# Antibody contacts on a DUF2635 domain-containing protein

An arginine projects from a helix of the target, a DUF2635 domain-containing protein from Enterobacteriaceae, and meets both chains of the starting antibody Fv.

Target sequence: MIKHITPARPDLRVRKQNGDLLAAGGEPLQVNAWWYRREAQGDVIMTEVKKGTASTDSGTQKRTGGEK

Starting design: VH: EVQLVESGGGLVQPGGSLRLSCAASGFTFSKANFNWVRQAPGKGLEWVGEILYGKNKDTTHYAESVKGRFTISRDDSKNSLYLQMNSLKTEDTAVYYCARFDDHPGRGGYNRDNFDPWGQGTTVTVSS VL: DIVMTQTPLSLSVTPGQPASISCKSSQSLVQVDDDNGLNWVLQKPGQSPQRLIYEASNRSSGVPDRFSGSGSGTDFTLKISRVEAEDVGVYYCMQDSDPITFGQGTKLEIK

Backbone model:
């Protein structure tokens, strides 16, 4: 399952498992138990990723979705 | 008194199935994540899998060695955690522990007092 | 999976003397604001495991202050300033990313 994962505050330095910082605006990532634990502790916010987000960013579609 | 108690271990043939239980008391079960950890005879600790609470309650994750064969579940109304083990192999022979722990207990986690109970373990033997 | 390597695998210590155990991870364990997802777990003879240290350096409730953890990134150390008879057992490092993995264990004995 892929969700959009964002730092809960702009000053939190959240590391992905590969060692890179989580993008400040968030990014789509494969969720796992560790990410759910980060959300529960208030380190990140997880929201739904729009279908085809990587392929539909031209702004031609109005899509609502995802849970916050 | 905070307590976890495993049960349901025993002798089973390869290819068989067994269901372990973990009964909890002395804390708020519905607000805890749980793990299963096993220890083969004379060997070290091996993580088996986890089950979470909260917004995505019943989210599970498994070690590659058991994925597809083992299923973790919970029943918050009975304060109980379960491990369903199918297609058992001789290498699944171990003492199985249930444990409650947070990875960051001092940063908004459930377990404020940093106490991580483990059960006493239940023995599973998979043998012809 | 992150591989956790402990050294030594066995340790014999005279009572009252210090002990040190090393744990090295195959990948950085830095998670949030320089916290490290590294834990130390003790299994005393005939007992269930118990966590001693979380986030590399914080003692769990009830753990004596003669136990201390240090390190960051990929290199971590557990120290016991004065070993006591009750400290015998097997010490594991454990990383709590995903999947959770343990080191091989270090058996501590009193000589």
């Amino acid at each position: 399952m892929i969700k959009h994962i964002t730092p809960a505050r702009p000053d939190l330095r959240v590391r992905k498992q590969n060692g890179d910082l989580l993008a400040a605006g968030g990014e789509p990532l494969q969720v796992n138990a560790w990410w759910y634990r980060r959300e529960a502790q208030g380190d990140v916010i997880m929201t739904e990723v729009k279908k085809g987000t990587a392929s539909t960013d031209s702004g031609t579609q109005k899509r609502t979705g995802g849970e916050k | 008194e905070v307590q976890l108690v495993e049960s349901g271990g025993g002798l089973v043939q390869p290819g068989g199935s067994l269901r372990l239980s973990c009964a909890a008391s002395g804390f708020t079960f519905s607000k805890a994540n749980f793990n299963w950890v096993r220890q083969a005879p004379g060997k070290g600790l091996e993580w088996v899998g986890e089950i979470l609470y909260g917004k995505n309650k019943d989210t599970t994750h498994y070690a590659e060695s058991v994925k597809g064969r083992f299923t973790i579940s919970r029943d918050d109304s009975k304060n109980s955690l379960y491990l369903q083990m199918n297609s058992l192999k001789t290498e699944d022979t171990a003492v199985y522990y249930c444990a409650r722990f947070d990875d960051h207990p001092g940063r908004g986690g459930y377990n404020r007092d940093n106490f991580d109970p483990w059960g006493q373990g239940t023995t599973v033997t998979v043998s012809s | 999976d992150i591989v956790m390597t402990q050294t030594p695998l066995s340790l014999s210590v005279t009572p009252g003397q210090p002990a040190s155990i090393s744990c090295k991870s195959s990948q950085s364990l830095v998670q949030v604001d320089d916290d490290n997802g590294l834990n130390w777990v003790l299994q005393k003879p005939g007992q269930s495991p118990q966590r001693l240290i979380y986030e590399a350096s914080n003692r769990s409730s009830g753990v004596p202050d003669r136990f201390s953890g240090s390190g960051s990134g990929t290199d971590f150390t557990l120290k016991i300033s004065r070993v006591e008879a009750e400290d015998v057992g097997v010490y594991y490092c454990m990383q709590d990313s995903d999947p959770i993995t343990f080191g091989q264990g270090t058996k501590l004995e009193i000589k």

That arginine is Arg37. Binder residues are marked HC (heavy chain) or LC (light chain), and unmarked residues belong to the target. Numbering is sequential along each chain and follows no antibody scheme. All structures and effects on binding described here come from a predictive model, not from laboratory measurements.

## The light-chain loops and the target's helix

LC V32Y, in CDR-L1, gives far lower predicted affinity than the starting design. LC Val32 rests against Val14 and Asp43, and the tyrosine variant cannot be placed reliably on the target. The ring may be too large for the space that valine fills.

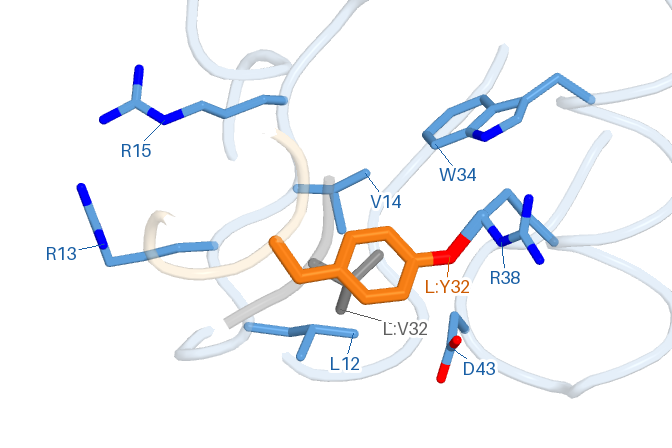
LC V32Y near Val14 and Asp43, with the old side chain in gray, the new one in orange and target residues in blue. Each close-up shows one of several predicted models, with close polar atoms joined by dashes; a bond that most other predictions lack is treated as absent in the text.

HC E50Q with LC Q31S/D96I/D98R is far inferior by the score. Originally, HC Glu50 forms a salt bridge with Arg37, LC Gln31 lies against Trp34, and the backbones of LC Asp96 and LC Asp98 hydrogen-bond to Arg37 and Gln17. The variant has no dependable pose. Removing acids and adding a positive charge near Arg37 is a plausible cause, though no single mutation can be blamed.

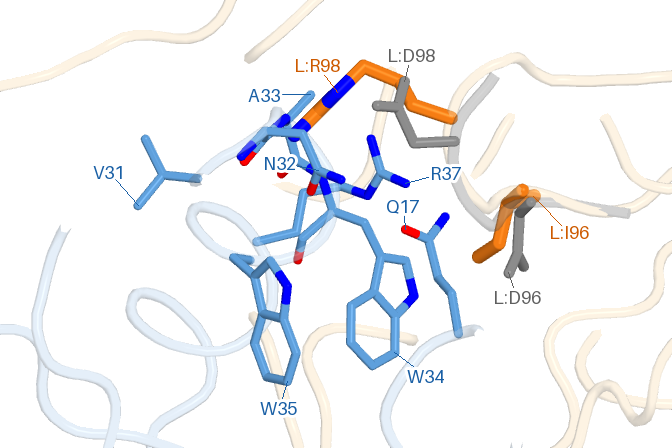
LC D96I/D98R laid onto the earlier pose, near Gln17, Asn32 and Arg37.

For LC V32I/D34P/D96P/S97V, predicted affinity is far lower. The original residues supply packing on Val14, a salt bridge to Arg13, and hydrogen bonds to Arg37 and Gln17. The new contacts are too uncertain to read, but proline restricts the backbone and could distort either loop.

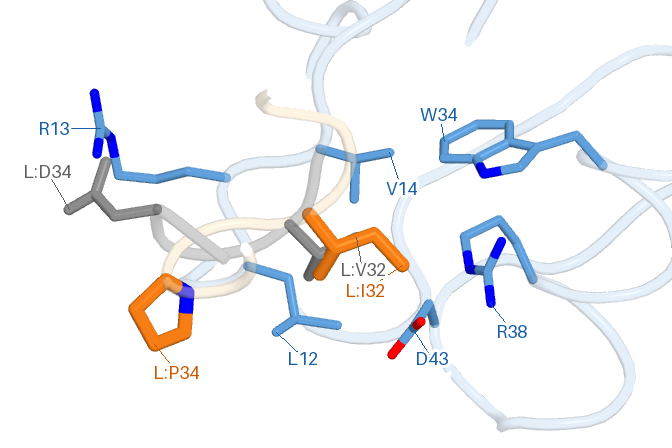
LC V32I/D34P laid onto the earlier pose, near Arg13, Val14 and Asp43.

LC S97I alone is inferior by the score, so the starting design remains the running best. Isoleucine keeps the backbone bond to Arg37 and reaches Trp34, but lacks the hydroxyl that lets serine bond to Gln17. HC Asp103 also loses its bond to Gln41, and LC Asp98 leaves Asn32. The added hydrophobic contact apparently does not repay these losses.

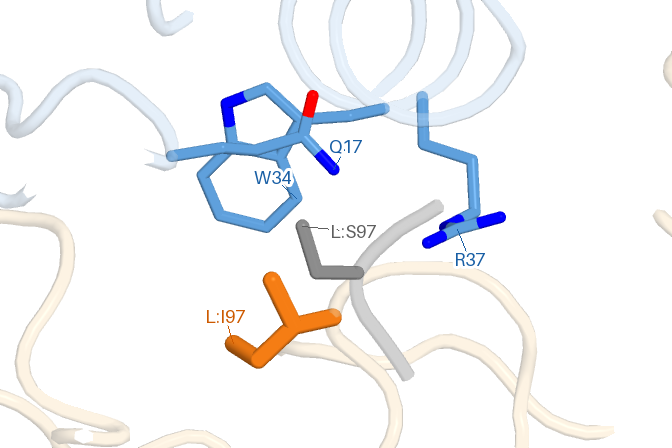
LC S97I beside Gln17, Trp34 and Arg37.

## The helix end and its neighboring contacts

With HC H104R, in CDR-H3, predicted affinity is higher, and the variant becomes the running best. Histidine lies against Gln41, whereas the longer, positively charged arginine forms a salt bridge with Asp43. HC Arg107 also no longer sits close to the like charge of Arg38. Better charge pairing probably explains the gain.

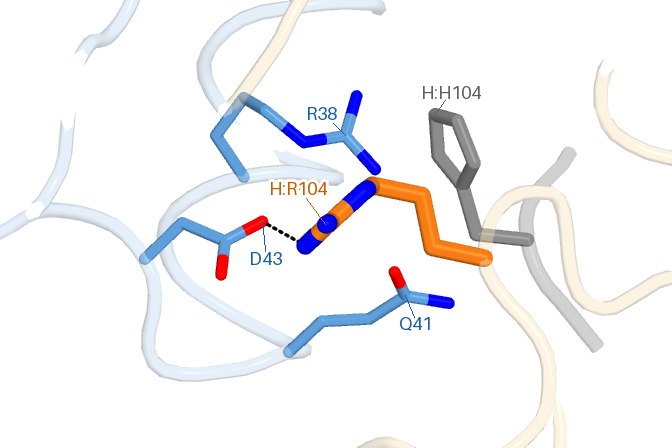
HC H104R with Arg38, Gln41 and Asp43.

Combining HC D102R with LC Q31Y lowers predicted affinity. The tyrosine preserves glutamine's backbone bond to Arg15 and its packing on Trp34. The arginine gives up aspartate's bond to Gln41, while neighboring HC Asp103 loses its salt bridges to Arg37 and Arg38. Those losses, despite new light-chain contacts with Arg13 and Trp34, suggest that the charge reversal is responsible, though it is not tested alone.

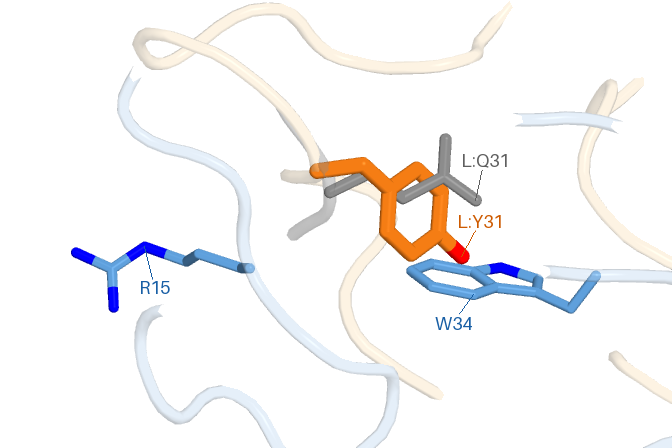
LC Q31Y beside Arg15 and Trp34.

HC Y53F with LC D98W leaves predicted affinity about unchanged and is not kept. Phenylalanine settles against Ala40, which tyrosine only grazes. Tryptophan keeps aspartate's contacts with Asn32 and Ala33 and adds a backbone bond to Gln17. These gains may be offset in CDR-H2, where HC Asn56 releases Glu39 and HC Thr59 leaves Tyr36.

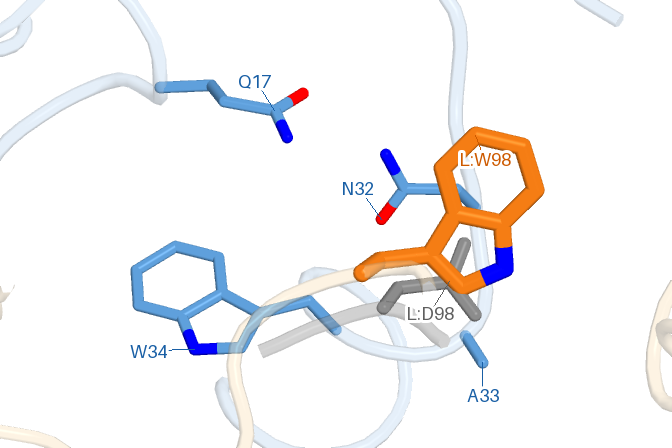
LC D98W among Gln17, Asn32, Ala33 and Trp34.

The variant carrying HC D103N/R104K/R107T and LC S97N is far inferior by the score. CDR-H3 loses its salt bridges to Arg37, Arg38 and Asp43, and even lysine, which keeps the positive charge, finds no lasting partner. LC Asn97 trades serine's hydrogen bonds for contact with Trp34. Dismantling so much of the polar network likely accounts for the drop.

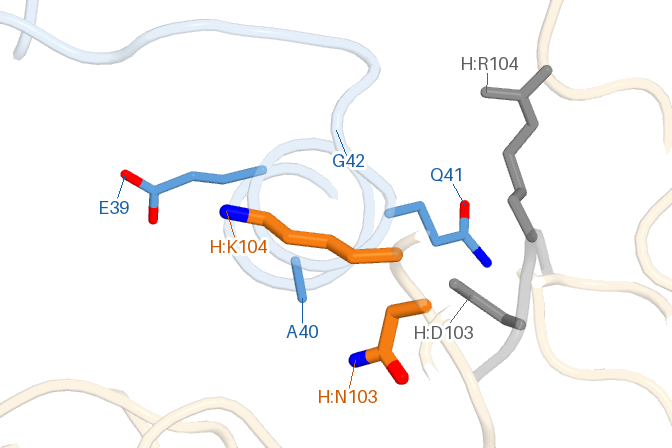
HC D103N/R104K near Glu39, Ala40 and Gln41, with the old binder laid onto the new pose.

HC Y53I/D103E/R104Q/R107W has lower predicted affinity. Isoleucine, like tyrosine, only skims Ala40, and none of the new CDR-H3 residues holds a contact where salt bridges stood before. The binder shifts, bringing HC Phe101 against Arg37. Keeping an acid at HC 103 does not preserve its pairing when the neighbors change too.

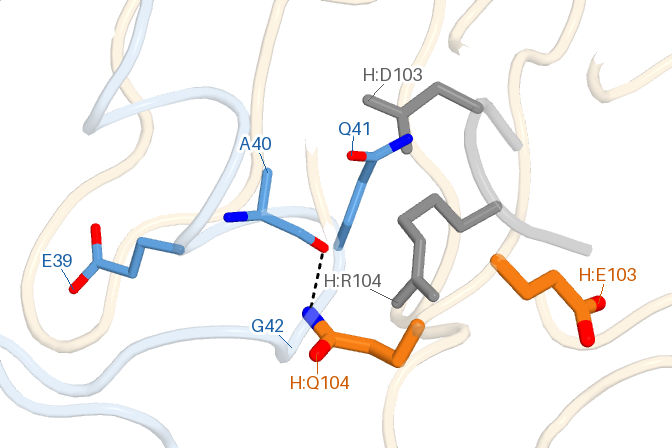
HC D103E/R104Q near Ala40, Gln41 and Gly42, with the old binder laid onto the new pose.

## Around Trp34, Arg37 and Arg38

LC Q31E/I100P is superior by the score and joins HC H104R in the running best. Glutamate retains the backbone bond to Arg15 and exchanges packing on Trp34 for a salt bridge with Arg38. Proline rests against Arg37, where isoleucine had no stable contact. The pose moves, pairing LC Asp34 with Arg15 and breaking heavy-chain bonds to Glu39 and Gln41. Either mutation could drive the gain, since each engages a target arginine.

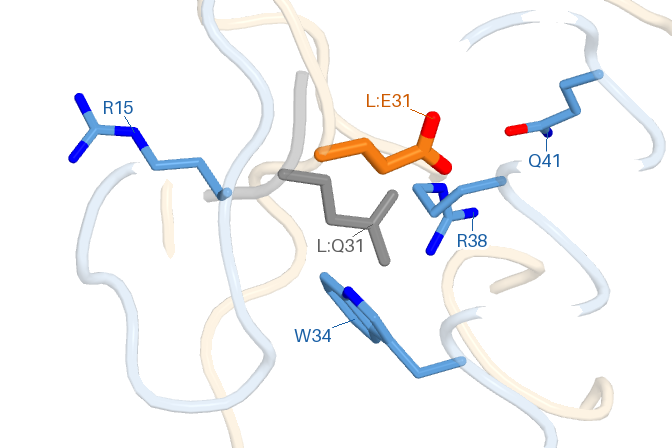
LC Q31E with Arg15, Trp34, Arg38 and Gln41.

LC D96S/P99L, in CDR-L3, gives higher predicted affinity and is carried forward. Serine only brushes Arg37 and Arg38, losing aspartate's backbone bond to Arg37, and leucine sits on Ala33 as proline did. LC Asp34 also loses its salt bridge to Arg13. The contacts do not explain this improvement.

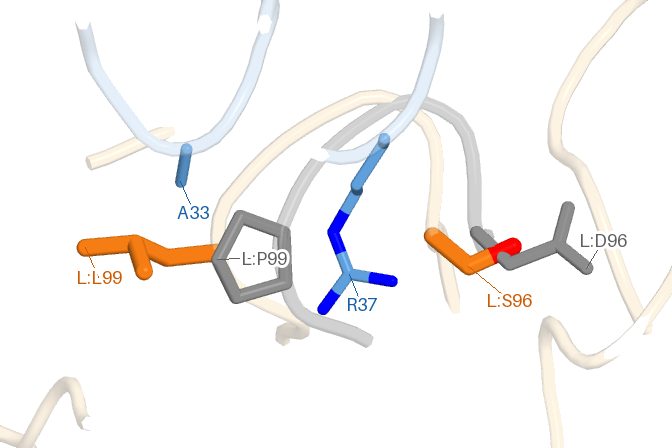
LC D96S/P99L beside Ala33 and Arg37.

For HC G106A with LC D33E/S96G/S97G, predicted affinity is lower. The heavy-chain position stays out of steady contact, while LC Glu33 keeps aspartate's bonds to the Arg13 backbone and adds a salt bridge. The glycines bond through their backbones to Arg37 and Arg38, but the packing of LC Ser97 on Trp34 disappears. Adjacent glycines may make CDR-L3 too flexible, a cost that contacts alone would not reveal.

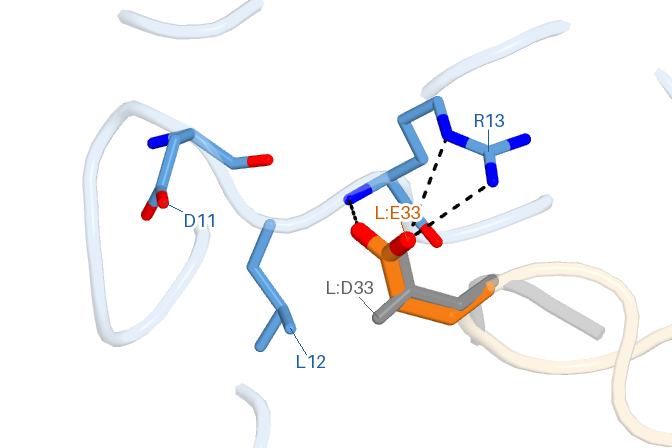
LC D33E next to Asp11, Leu12 and Arg13.

## The flanks at Arg15, Ala33 and Glu39

HC D102W with LC V30L is level with the running best by the score and is set aside. In this pose, neither aspartate nor tryptophan at HC 102 engages the target steadily. LC Val30 lies against Arg15, while leucine makes only glancing contact with Arg15 and Trp34. Both positions seem tolerant at this stage.

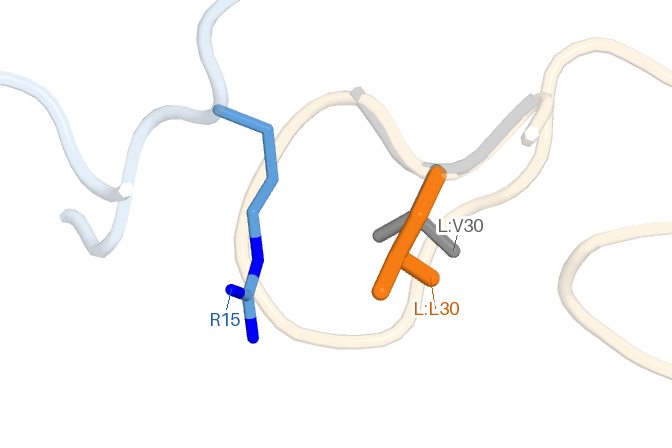
LC V30L beside Arg15.

HC N33D/P105S with LC V30L/S96K makes little difference to predicted affinity and is not adopted. The heavy-chain positions remain at the fringes of Ala40 and Gln41, and leucine again loosens the Arg15 contact. LC Lys96 regains a bond to Arg37, but through its backbone, which does not call for a lysine side chain.

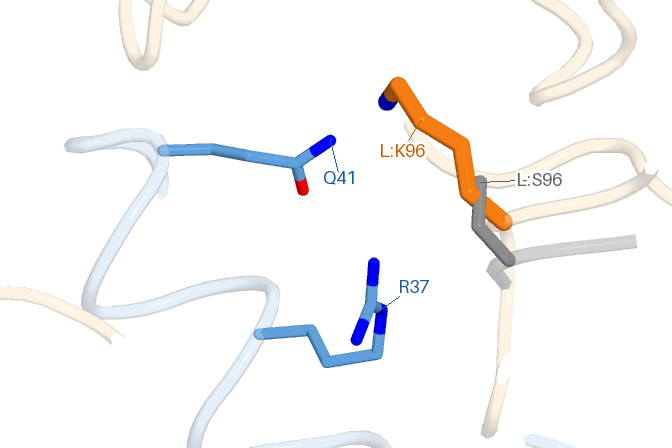
LC S96K near Arg37 and Gln41.

With HC N33S/G54N and LC V30L/E31Y, the variant is superior by the score and becomes the running best. HC Asn54 hydrogen-bonds to Glu39, where glycine offered nothing, and HC Ser33 gives up a faint contact with Ala40. LC Tyr31 sacrifices glutamate's salt bridge to Arg38 and bond to Gln41, but lies against both Trp34 and Arg38, whose flat groups suit an aromatic ring. HC Leu52 also returns to Ala40. Since LC V30L appears in the neutral variants too, the asparagine and tyrosine are likelier contributors, though neither is isolated.

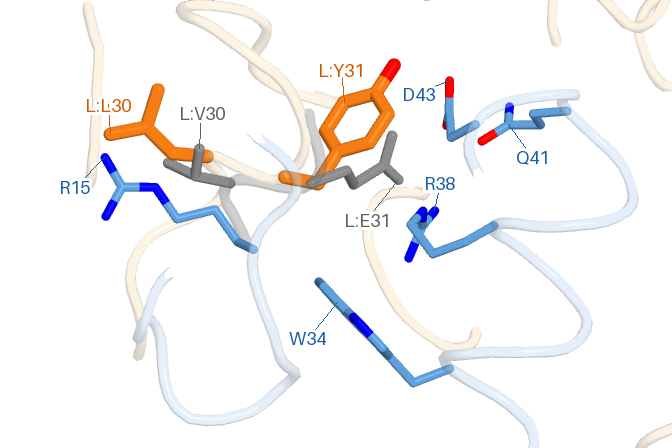
LC V30L/E31Y with Arg15, Trp34, Arg38 and Gln41.

LC D98L/L99E lowers predicted affinity and is dropped. LC Leu98 keeps the contact with Trp34 and the backbone bond to Arg37 and reaches Ala33, but loses aspartate's hydrogen bond to Gln17. LC Glu99 still touches Ala33, now bringing a charge beside a methyl group. Either the lost bond or that mismatch could be the cost.

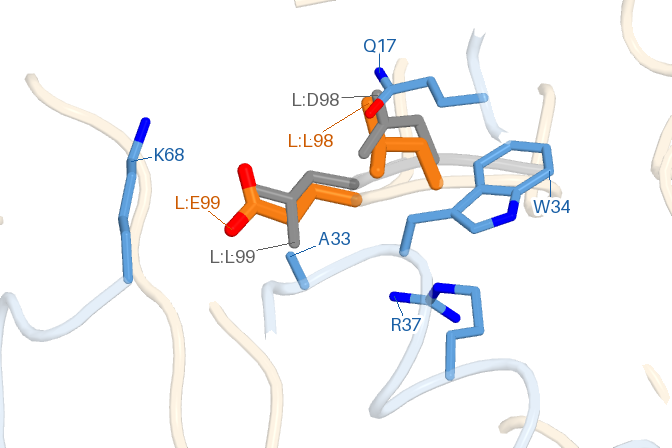
LC D98L/L99E near Gln17, Ala33, Trp34 and Arg37, with the old binder laid onto the new pose.

## The whole interface

The best design overall carries HC N33S/G54N/H104R and LC V30L/Q31Y/D96S/P99L/I100P. Its predicted affinity is far higher than that of the starting design, and its interface is modelled with confidence.

Final design: VH: EVQLVESGGGLVQPGGSLRLSCAASGFTFSKASFNWVRQAPGKGLEWVGEILYNKNKDTTHYAESVKGRFTISRDDSKNSLYLQMNSLKTEDTAVYYCARFDDRPGRGGYNRDNFDPWGQGTTVTVSS VL: DIVMTQTPLSLSVTPGQPASISCKSSQSLLYVDDDNGLNWVLQKPGQSPQRLIYEASNRSSGVPDRFSGSGSGTDFTLKISRVEAEDVGVYYCMQSSDLPTFGQGTKLEIK

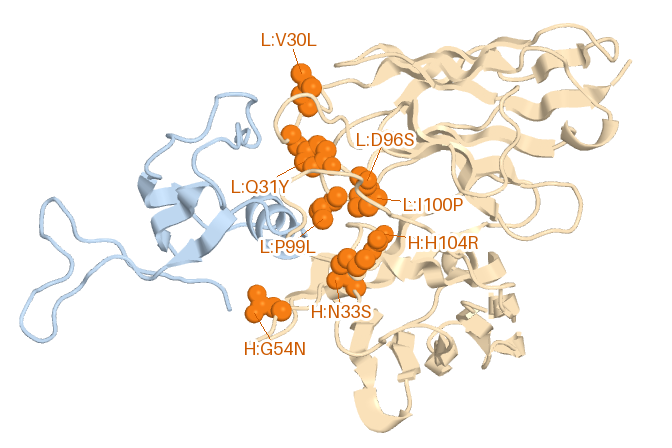
The final complex, with the target in pale blue, the binder in pale orange and side chains that differ from the start as orange spheres.

The predictions favor a binder that surrounds Arg37 with an acid at HC 50, nonpolar packing from HC Leu52 and LC Pro100, and backbone hydrogen bonds from CDR-L3. Along the same helix, the favored design places an aromatic ring at LC 31 against Trp34 and Arg38, a leucine at LC 99 on Ala33, and an amide at HC 54 toward Glu39, while HC Thr59 and HC His61 cover Tyr36. Along the target's loop, it pairs the CDR-L1 backbone with Arg13 and Arg15, keeps a compact valine at LC 32, and offers Gln17 a polar partner at LC 98. Arginine at HC 104 is favored in the earlier pose, although CDR-H3 has no steady contact in the final one.

The predictions argue against a bulky ring at LC 32 and against isoleucine at LC 97. Less certainly, because the mutations came in groups, they also disfavor stripping several acids from around Arg37, replacing the charged CDR-H3 residues together, putting prolines at LC 34 and LC 96, and placing adjacent glycines in CDR-L3.